The target is a NUDIX family hydrolase from Lachnospiraceae.

Target sequence: MLIAERIRGRRKTMSEQIKRVNRELKFKGTIIDFYQDTMEINGDHTVVWDFIKHKGAAAVVPVTEDGKILMVRQYRNALERYTLEIPAGALDEEGEPGFKCAARELEEETGYKSEELEWLITLRTTVAFCNEKIEVYVAKNLIPSNSI

Starting minibinder sequence: MSIKEKILAVLQALFEGDEDIEVYIDEDDEIVLYTDAEDVEDAKSAASIVIAALFAQLLGLMSSSDYFDFEDDDDDEDKDTINRAQDALKKLS

Co-folded model of the target and the binder:
């Protein structure tokens, strides 16, 4: 199966010339900004595509001294249930270093800190309509936040 | 096999047969979860579990789900995802 056939947010094409000629903010939400992009196809017609702008996010795998992984239960309204997830959260500002966000979210969600965060992978999770990027780190040698 | 390639392979196996979800590495060497809007949160939840399960395997915990303390009210979908991820990781070794 060709990638172009699997990308649902786009028309199937192997060689189309696609140019964004305008991006208009349509709604500024609490956690997302919704845009509509005017796209020019092969210089002969235009279409409108939805776009959600995201600041980015970071996540962290917290490893305990005895080799266990700390997880959190997060209510996900879109699923109407709690999910089991590694600690994660959005960047406070566009351009914030991912390791700083990962460290903050670790402390806020688990009560632990770490000075040993190491980048693991980067995920793109919603590319059909969103620019979200999630940097995933591993945290070792966890220290309780209020131990001093 | 690199840790990124293992994560990719497990996610692809987990979503095998789901026409709405695709997992691949892009030209920037980043893992992409391609989904439509209604599947994105399920895909992100599964990825979180796969990443945790992979690290449990690397730490020598690969034969057990005991590194996740399940409670009676935990969702069966999360437990199934963990078991399937562990099975896929075993096939890679």
């Amino acid at each position: 199966m060709l990638i172009a056939e699997r990308i649902r947010g786009r028309r199937k094409t192997m060689s189309e010339q696609i140019k964004r000629v305008n991006r208009e903010l349509k709604f500024k939400g609490t956690i997302i900004d919704f845009y509509q992009d005017t796209m020019e196809i092969n210089g002969d017609h235009t279409v409108v595509w939805d776009f959600i702008k995201h600041k980015g996010a970071a996540a962290v795998v917290p490893v305990t001294e005895d080799g266990k992984i700390l997880m959190v239960r997060q209510y996900r309204n879109a699923l109407e249930r709690y999910t089991l997830e590694i600690p994660a959260g959005a960047l406070d500002e566009e351009g914030e270093p991912g390791f700083k966000c990962a460290a903050r979210e670790l402390e806020e969600e688990t009560g632990y800190k770490s000075e040993e965060l190491e980048w693991l992978i980067t995920l793109r999770t919603t590319v059909a309509f969103c620019n979200e990027k999630i940097e995933v780190y591993v945290a070792k040698n966890l220290i309780p936040s209020n131990s001093i | 096999m690199s840790i990124k390639e293992k994560i990719l392979a497990v996610l692809q196996a987990l979503f095998e047969g789901d026409e709405d979800i695709e997992v691949y590495i892009d030209e920037d060497d980043e893992i992409v979860l391609y989904t439509d809007a209604e599947d994105v949160e399920d895909a992100k939840s599964a990825a979180s579990i796969v990443i945790a399960a992979l690290f449990a395997q690397l730490l020598g915990l690969m034969s057990s789900s005991d590194y996740f303390d399940f409670e009676d009210d935990d969702d069966d979908e999360d437990k199934d995802t963990i078991n399937r991820a562990q099975d896929a990781l075993k096939k890679l070794s």

All structures here are computed, and each outcome reflects a predicted interface score, not a measured affinity.

The first round changes the binder's valine 40 to isoleucine and isoleucine 51 to lysine, both in its second helix. The variant scores far below the starting design and is set aside. Val40 originally rests on the target's Thr126, and Ile51 on its Ile121 and Val136. The variant cannot be placed reliably, so its contacts are unknown. Forcing a charged lysine among hydrophobic side chains is the likelier problem, although the changes are not tested separately.

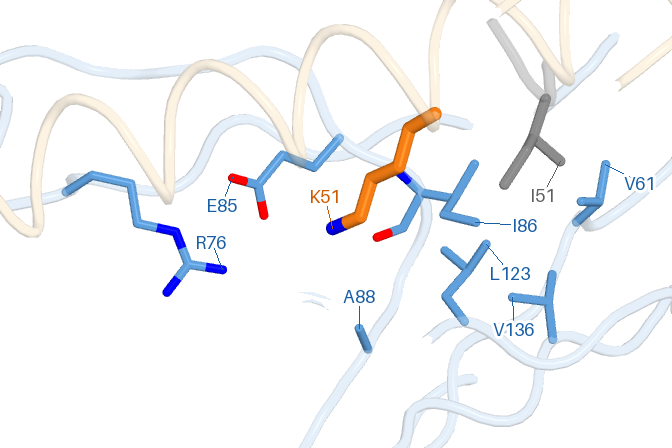
Isoleucine 51 to lysine, laid onto the earlier design's pose, with the old side chain gray, the new one orange and target residues including Val61, Leu123 and Val136 blue. Throughout, dashed lines are the polar contacts of just the one model drawn; only those that persist from model to model count as bonds in the text.

Round two changes aspartate 42 to glutamate in the second helix and aspartate 75 to leucine in the following loop. This pair is predicted to be advantageous. Both aspartates formed salt bridges with the target's Arg81; now Glu42 only grazes target Leu79, while Leu75 lies against target Thr83. The binder's Phe70 also gains contact with target Leu84. With other binder acids already around Arg81, trading a charge for nonpolar packing may suit this area. Both changes carry forward.

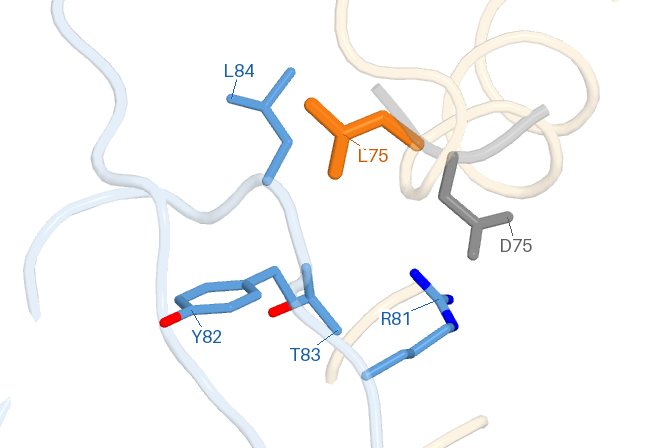
Aspartate 75 to leucine, beside the target's Arg81, Tyr82, Thr83 and Leu84.

In the same loop, round three changes glutamate 77 to aspartate and aspartate 78 to tryptophan. By the score, the result is far inferior to the best design so far. Both original acids pair with the target's Arg81, and Asp78 also hydrogen-bonds to the backbone of target Leu84. No dependable pose emerges for the variant, but a bulky tryptophan would probably struggle to reproduce those close polar interactions. Neither change is kept.

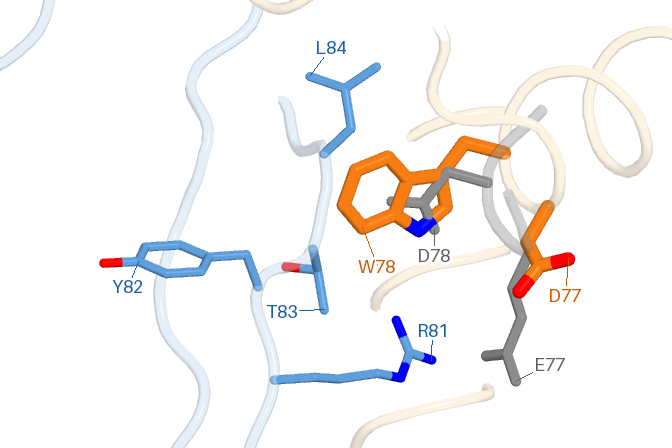
Glutamate 77 to aspartate and aspartate 78 to tryptophan, near the target's Arg81 and Leu84.

Next come aspartate 36 to glutamine, just before the second helix, and phenylalanine 55 to leucine, within it. The variant scores below the best design so far and is dropped. Position 36 still only brushes the target's Phe129, and Leu55 meets target Val61 and Val138 as the ring did. A salt bridge from binder Glu30 to target Lys133 disappears, but the contacts at the changed positions do not explain the decline.

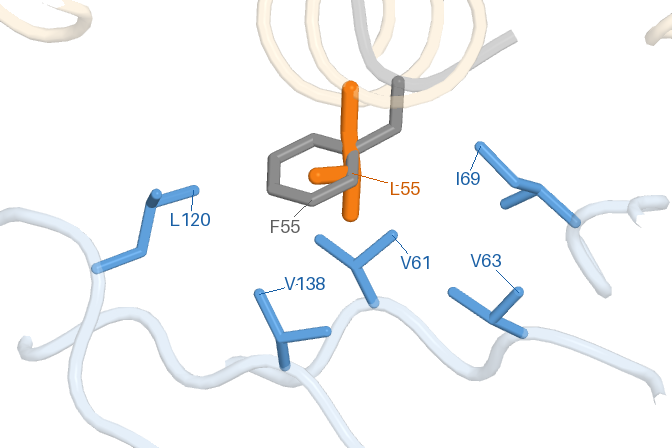
Phenylalanine 55 to leucine, among the target's Val61, Val63, Leu120 and Val138.

Round five pairs lysine 44 to arginine, in the second helix, with glutamate 77 to phenylalanine. The combination is predicted to be damaging and is discarded. Arg44 preserves lysine's contact with the target's Thr125 and its salt bridge to target Glu132, but brings positive charge close to target Arg76. Phe77 still lies against target Arg81 without being able to form a salt bridge. Repulsion at position 44 is a plausible cost, perhaps compounded by the loop change.

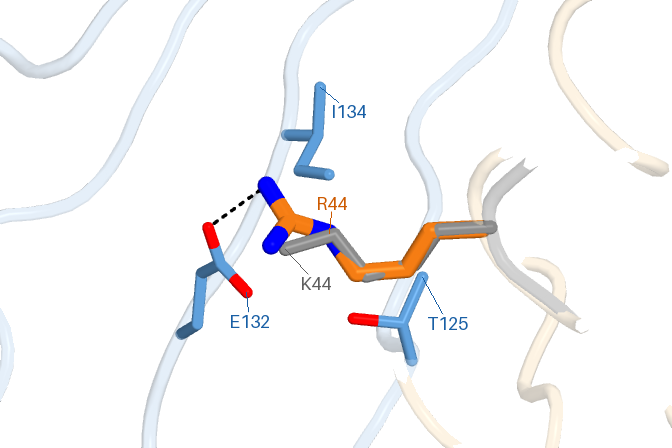
Lysine 44 to arginine, with the target's Thr125, Glu132 and Ile134.

Round six changes glutamate 41 to tyrosine and leucine 59 to isoleucine, toward opposite ends of the second helix. It scores below the best design so far, which stands. Tyr41 touches the target's Ala78 and Leu79 just as glutamate did, but removes a negative charge near target Arg76. Ile59, branching closer to the backbone, keeps target Val63 and loses target Gly67. Either charge or shape could be responsible.

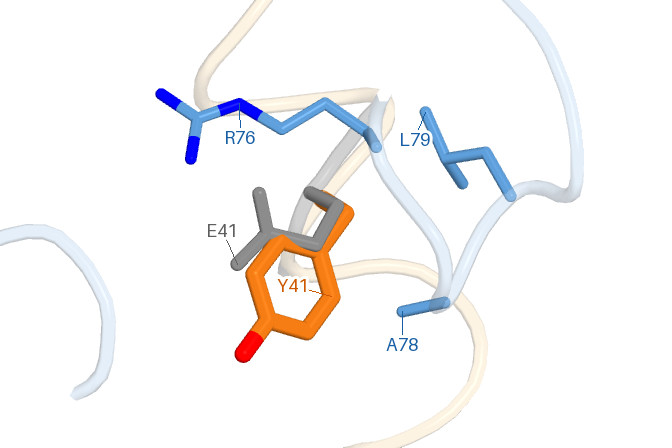
Glutamate 41 to tyrosine, near the target's Arg76, Ala78 and Leu79.

Two loop changes make up round seven: glutamate 27 to valine and aspartate 36 to glutamate. They are predicted to be tolerated, scoring about level with the best design so far, and are not adopted. Position 27 has no lasting contact with the target in either form, and position 36 stays at the fringe of target Phe129. The bridge from binder Glu30 to target Lys133 is lost again, suggesting that it is dispensable.

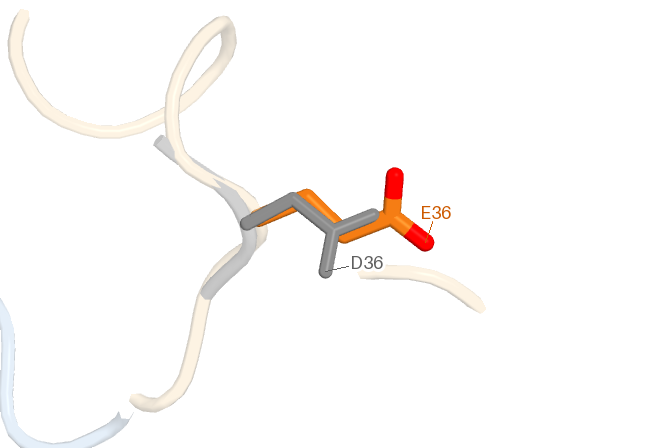
Aspartate 36 to glutamate, with no target residue close enough to be drawn.

Round eight changes valine 32 to threonine in the second strand and alanine 52 to leucine in the second helix. The variant is inferior by the score and is left behind. Thr32 retains the target's Val127 and adds its Arg124. Leu52 reaches beyond target Met71 to Ile69 and Ile86, yet binder Ser48 loses its contact with target Glu85 and its hydrogen bond to the Ile86 backbone. The larger side chain may wedge the helix away, gaining contacts at a neighbor's expense.

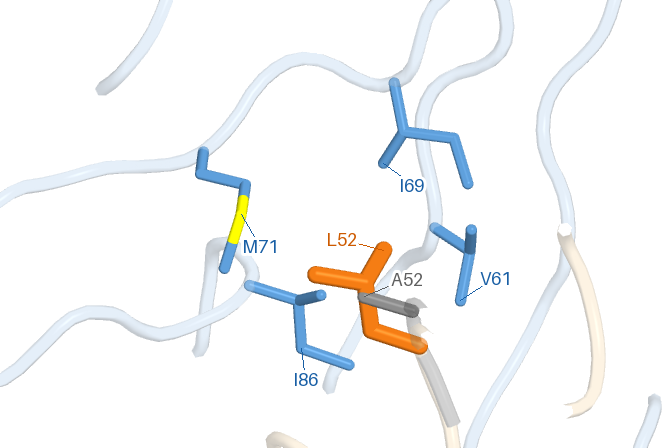
Alanine 52 to leucine, among the target's Val61, Ile69, Met71 and Ile86.

Round nine changes glutamate 77 to arginine and aspartate 78 to glycine. These are predicted to be damaging, and neither is retained. Arg77 puts a like charge beside the target's Arg81, while Gly78 gives up both the bridge to Arg81 and the hydrogen bond to target Leu84. Binder Glu42 picks up a bridge to Arg81, apparently too little to compensate.

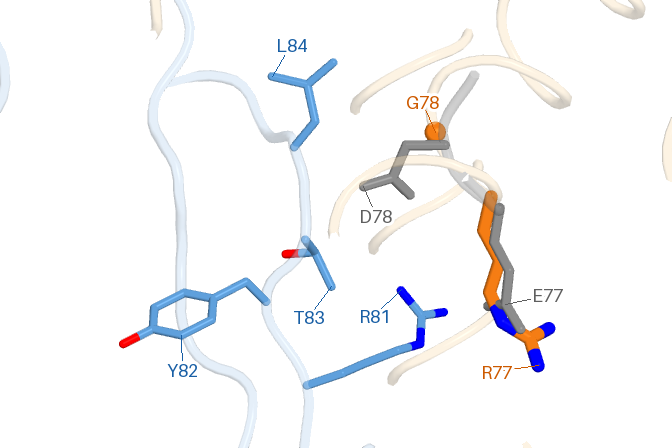
Glutamate 77 to arginine and aspartate 78 to glycine, beside the target's Arg81 and Leu84.

In round ten, the changes are glutamate 42 to aspartate and serine 48 to glycine. The design scores below the best so far and is dropped. Asp42 recovers its packing against the target's Leu79 and its bridge to target Arg81. Gly48, however, loses serine's contact with target Glu85 and its hydrogen bond to the target's Ile86 backbone. That loss, along with glycine's tendency to loosen helices, may outweigh the restored bridge.

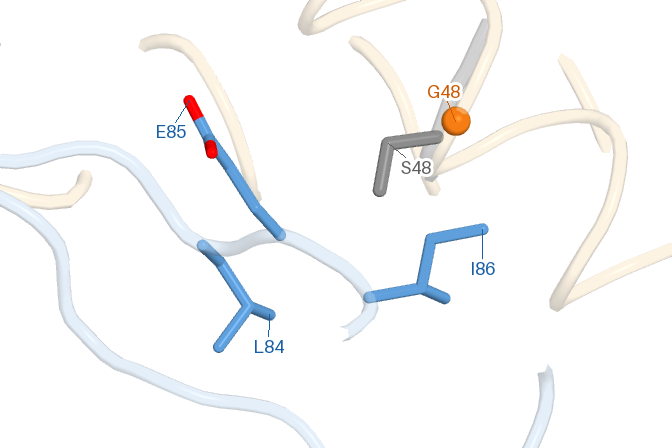
Serine 48 to glycine, next to the target's Leu84, Glu85 and Ile86.

Round eleven changes alanine 37 to proline at the start of the second helix, plus tyrosine 67 to threonine and leucine 75 to phenylalanine in the loop. The result is superior by the score, and all three carry forward. Pro37 keeps alanine's contact with the target's Phe129, at a point in a helix where proline often fits well. Position 67 has no steady target contact before or after. Where Leu75 met only target Thr83, Phe75 spreads across the target's Arg73, Tyr82, Thr83 and Leu84. The broad ring is a plausible contributor, though its effect is not isolated.

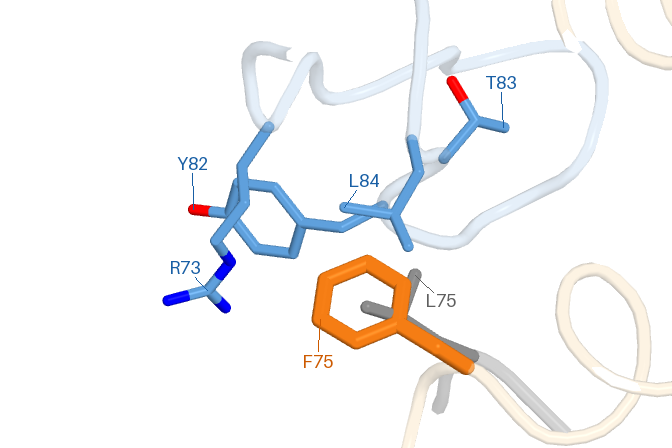
Leucine 75 to phenylalanine, with the target's Arg73, Tyr82, Thr83 and Leu84.

Round twelve combines valine 40 to isoleucine with aspartate 72 to glutamate in the loop. It scores below the new best design and is not kept. Ile40 touches the target's Thr126 and Phe129 as valine did, and Glu72 turns a glancing contact with target Arg73 into a salt bridge. These contacts offer no explanation for the decline.

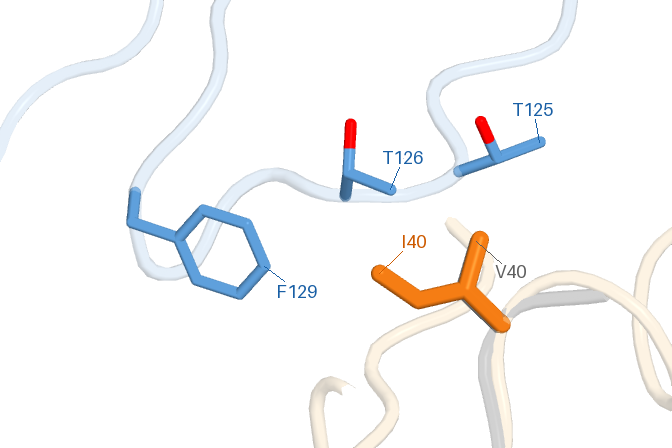
Valine 40 to isoleucine, near the target's Thr125, Thr126 and Phe129.

Round thirteen changes glutamate 30 to arginine in the second strand, glutamate 41 to arginine and phenylalanine 75 to leucine. The set is predicted to be severely damaging and is discarded. Glu30 paired with the target's Arg124 and Lys133, whereas Arg30 confronts both with positive charge. Arg41 bridges to target Glu85 but sits close to target Arg76, and Leu75 loses target Arg73 and Tyr82. Repulsion probably combines with reduced packing here.

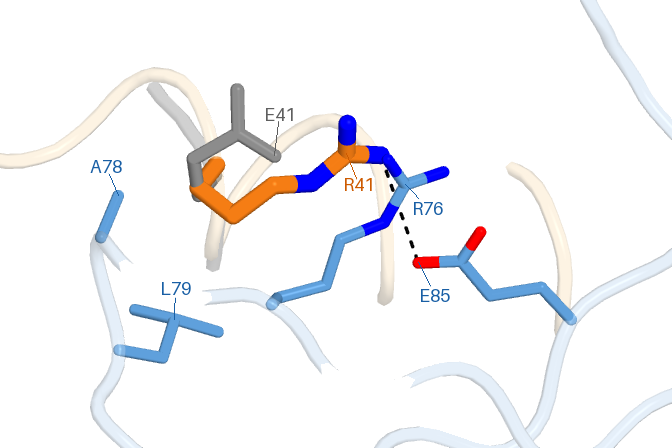
Glutamate 41 to arginine, among the target's Arg76, Ala78, Leu79 and Glu85.

Glutamate 41 to tyrosine returns in round fourteen, with aspartate 72 to asparagine. The pair is inferior by the score, so the best design so far stands. Tyr41 keeps the target's Ala78 and Leu79, and Asn72, like aspartate, only skims target Arg73. Both variants carrying Tyr41 have fallen short, hinting that an acid suits the neighborhood of target Arg76, though neither tests it alone.

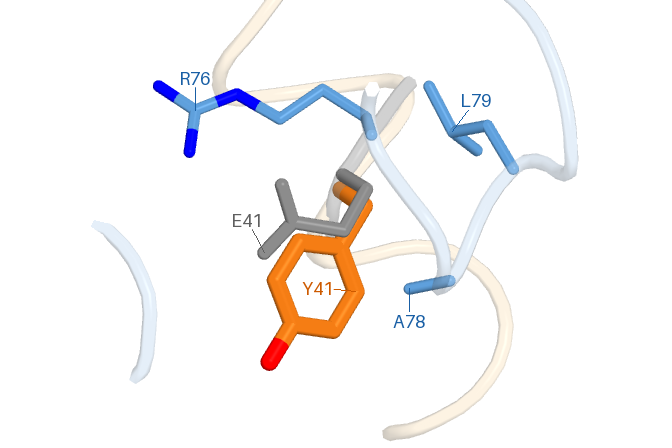
Glutamate 41 to tyrosine, beside the target's Arg76, Ala78 and Leu79.

Round fifteen changes isoleucine 3 to methionine in the first helix and isoleucine 31 to threonine in the second strand. The variant scores far below the best design so far and is dropped. Met3 still meets the target's Leu120. Thr31 keeps the backbone hydrogen bonds to target Thr122 and Arg124 and the contact with target Leu123, and it gains target Ile121 as binder Ile51 loses it. A polar hydroxyl in this hydrophobic cluster may be costly, but the contacts hardly account for so large a fall.

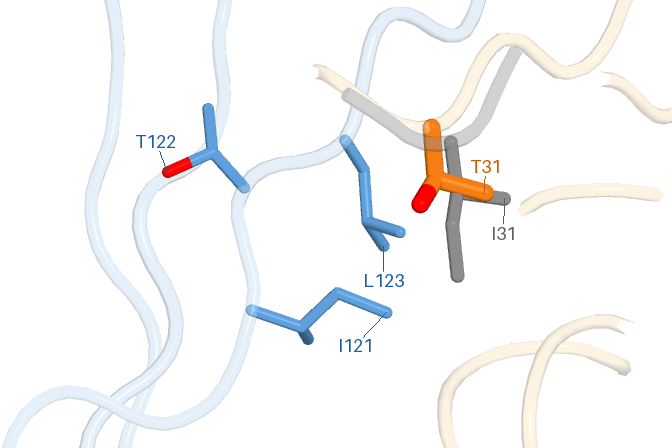
Isoleucine 31 to threonine, alongside the target's Ile121, Thr122 and Leu123.

Round sixteen changes phenylalanine 55 to valine and glutamate 77 to proline. This design scores above the best so far, and both changes carry forward. Val55 keeps the target's Val61 and Val138 but releases its Leu120, and Pro77 leaves target Arg81. The binder shifts: its Ile7 reaches Leu120 and its Glu42 bridges to Arg81, while its Ile31 gains target Ile121 and loses the backbone bond to target Thr122. Since the variant with Leu55 fared worse, smaller is not simply better; the benefit may come from the new seating of the whole binder.

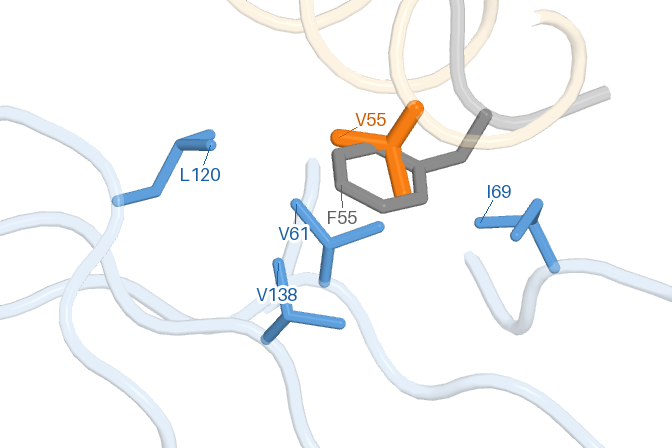
Phenylalanine 55 to valine, among the target's Val61, Ile69, Leu120 and Val138.

Round seventeen brings leucine 59 to glutamine, with phenylalanine 70 to isoleucine and phenylalanine 75 to leucine in the loop. Together they are predicted to be damaging, and none is kept. Gln59 holds the target's Val63 but loses its Lys140. Ile70 still touches target Leu84, whereas Leu75 no longer rests steadily on either Arg73 or Leu84 of the target. Reduced nonpolar coverage is a reasonable explanation.

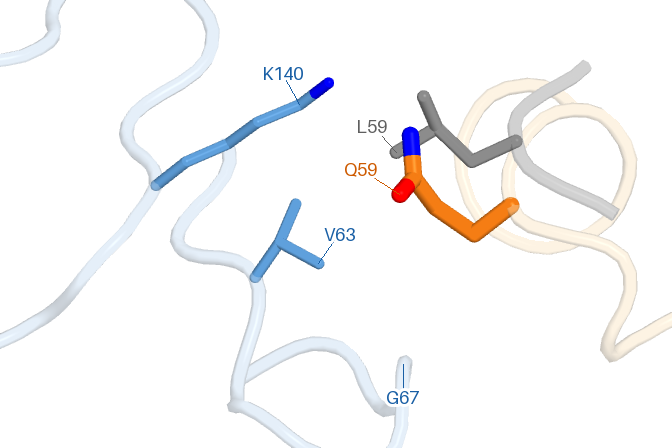
Leucine 59 to glutamine, near the target's Val63, Gly67 and Lys140.

Round eighteen changes tyrosine 34 to aspartate in the second strand and alanine 52 to glycine. By the score it is inferior, and it is set aside. Asp34 retains the target's Val127 but loses its Ala128, and Gly52 exchanges packing against target Met71 for faint contacts nearby. The pose moves, and binder Glu41 loses its salt bridge to target Arg76. Trimming these side chains may remove support that holds the binder in position.

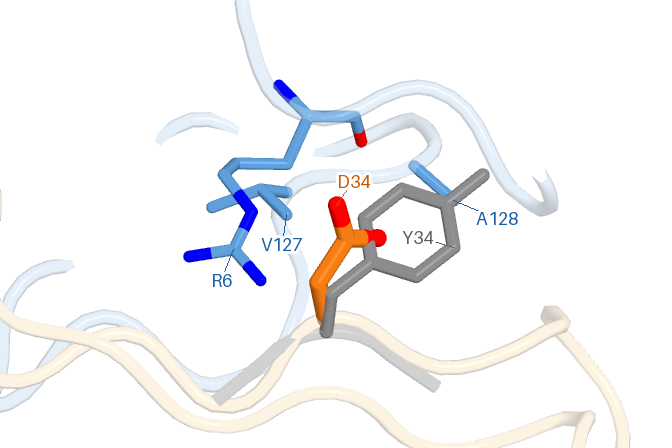
Tyrosine 34 to aspartate, with the target's Arg6, Val127 and Ala128.

The best design overall comes from round sixteen. It scores far above the start, has a confidently predicted interface, and differs by Pro37, Glu42, Val55, Thr67, Phe75 and Pro77.

Final sequence: MSIKEKILAVLQALFEGDEDIEVYIDEDDEIVLYTDPEDVEEAKSAASIVIAALVAQLLGLMSSSDTFDFEDDDFDPDKDTINRAQDALKKLS

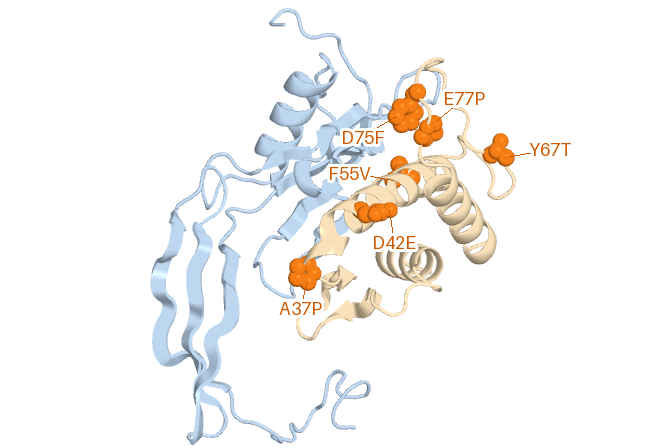
The whole final complex, with the target pale blue, the binder pale orange and the side chains that differ from the start as orange spheres.

Against this target, the predictions favor a binder that pairs a strand with the backbone around target Arg124 and lays a helix across the adjacent surface. Because changes came in groups, preferences at single positions are inferences. The binder's strand appears to want an acid at 30, facing target Arg124 and Lys133, and hydrophobic or aromatic side chains from 31 to 34. Along its helix, the favored pattern is glutamate at 41 for target Arg76, lysine at 44 for target Glu132, and serine at 48 for the target's Ile86 backbone. Nonpolar residues follow: a small alanine at 52, valine at 55 in the shifted pose, and leucine at 59. In the binder's loop, phenylalanine at 75 is favored against target Arg73 and Leu84. Aspartate at 78 seems worth keeping, although it has no steady contact in the final model, while the acid at 77 can give way to proline.

The predictions disfavor positive charge at binder positions 30, 41 and 77, near the target's arginines, and polar or charged side chains at 31 and 51, near its hydrophobic residues. They also argue against glycine at 48 or 52 and against extra bulk at 52 or 78.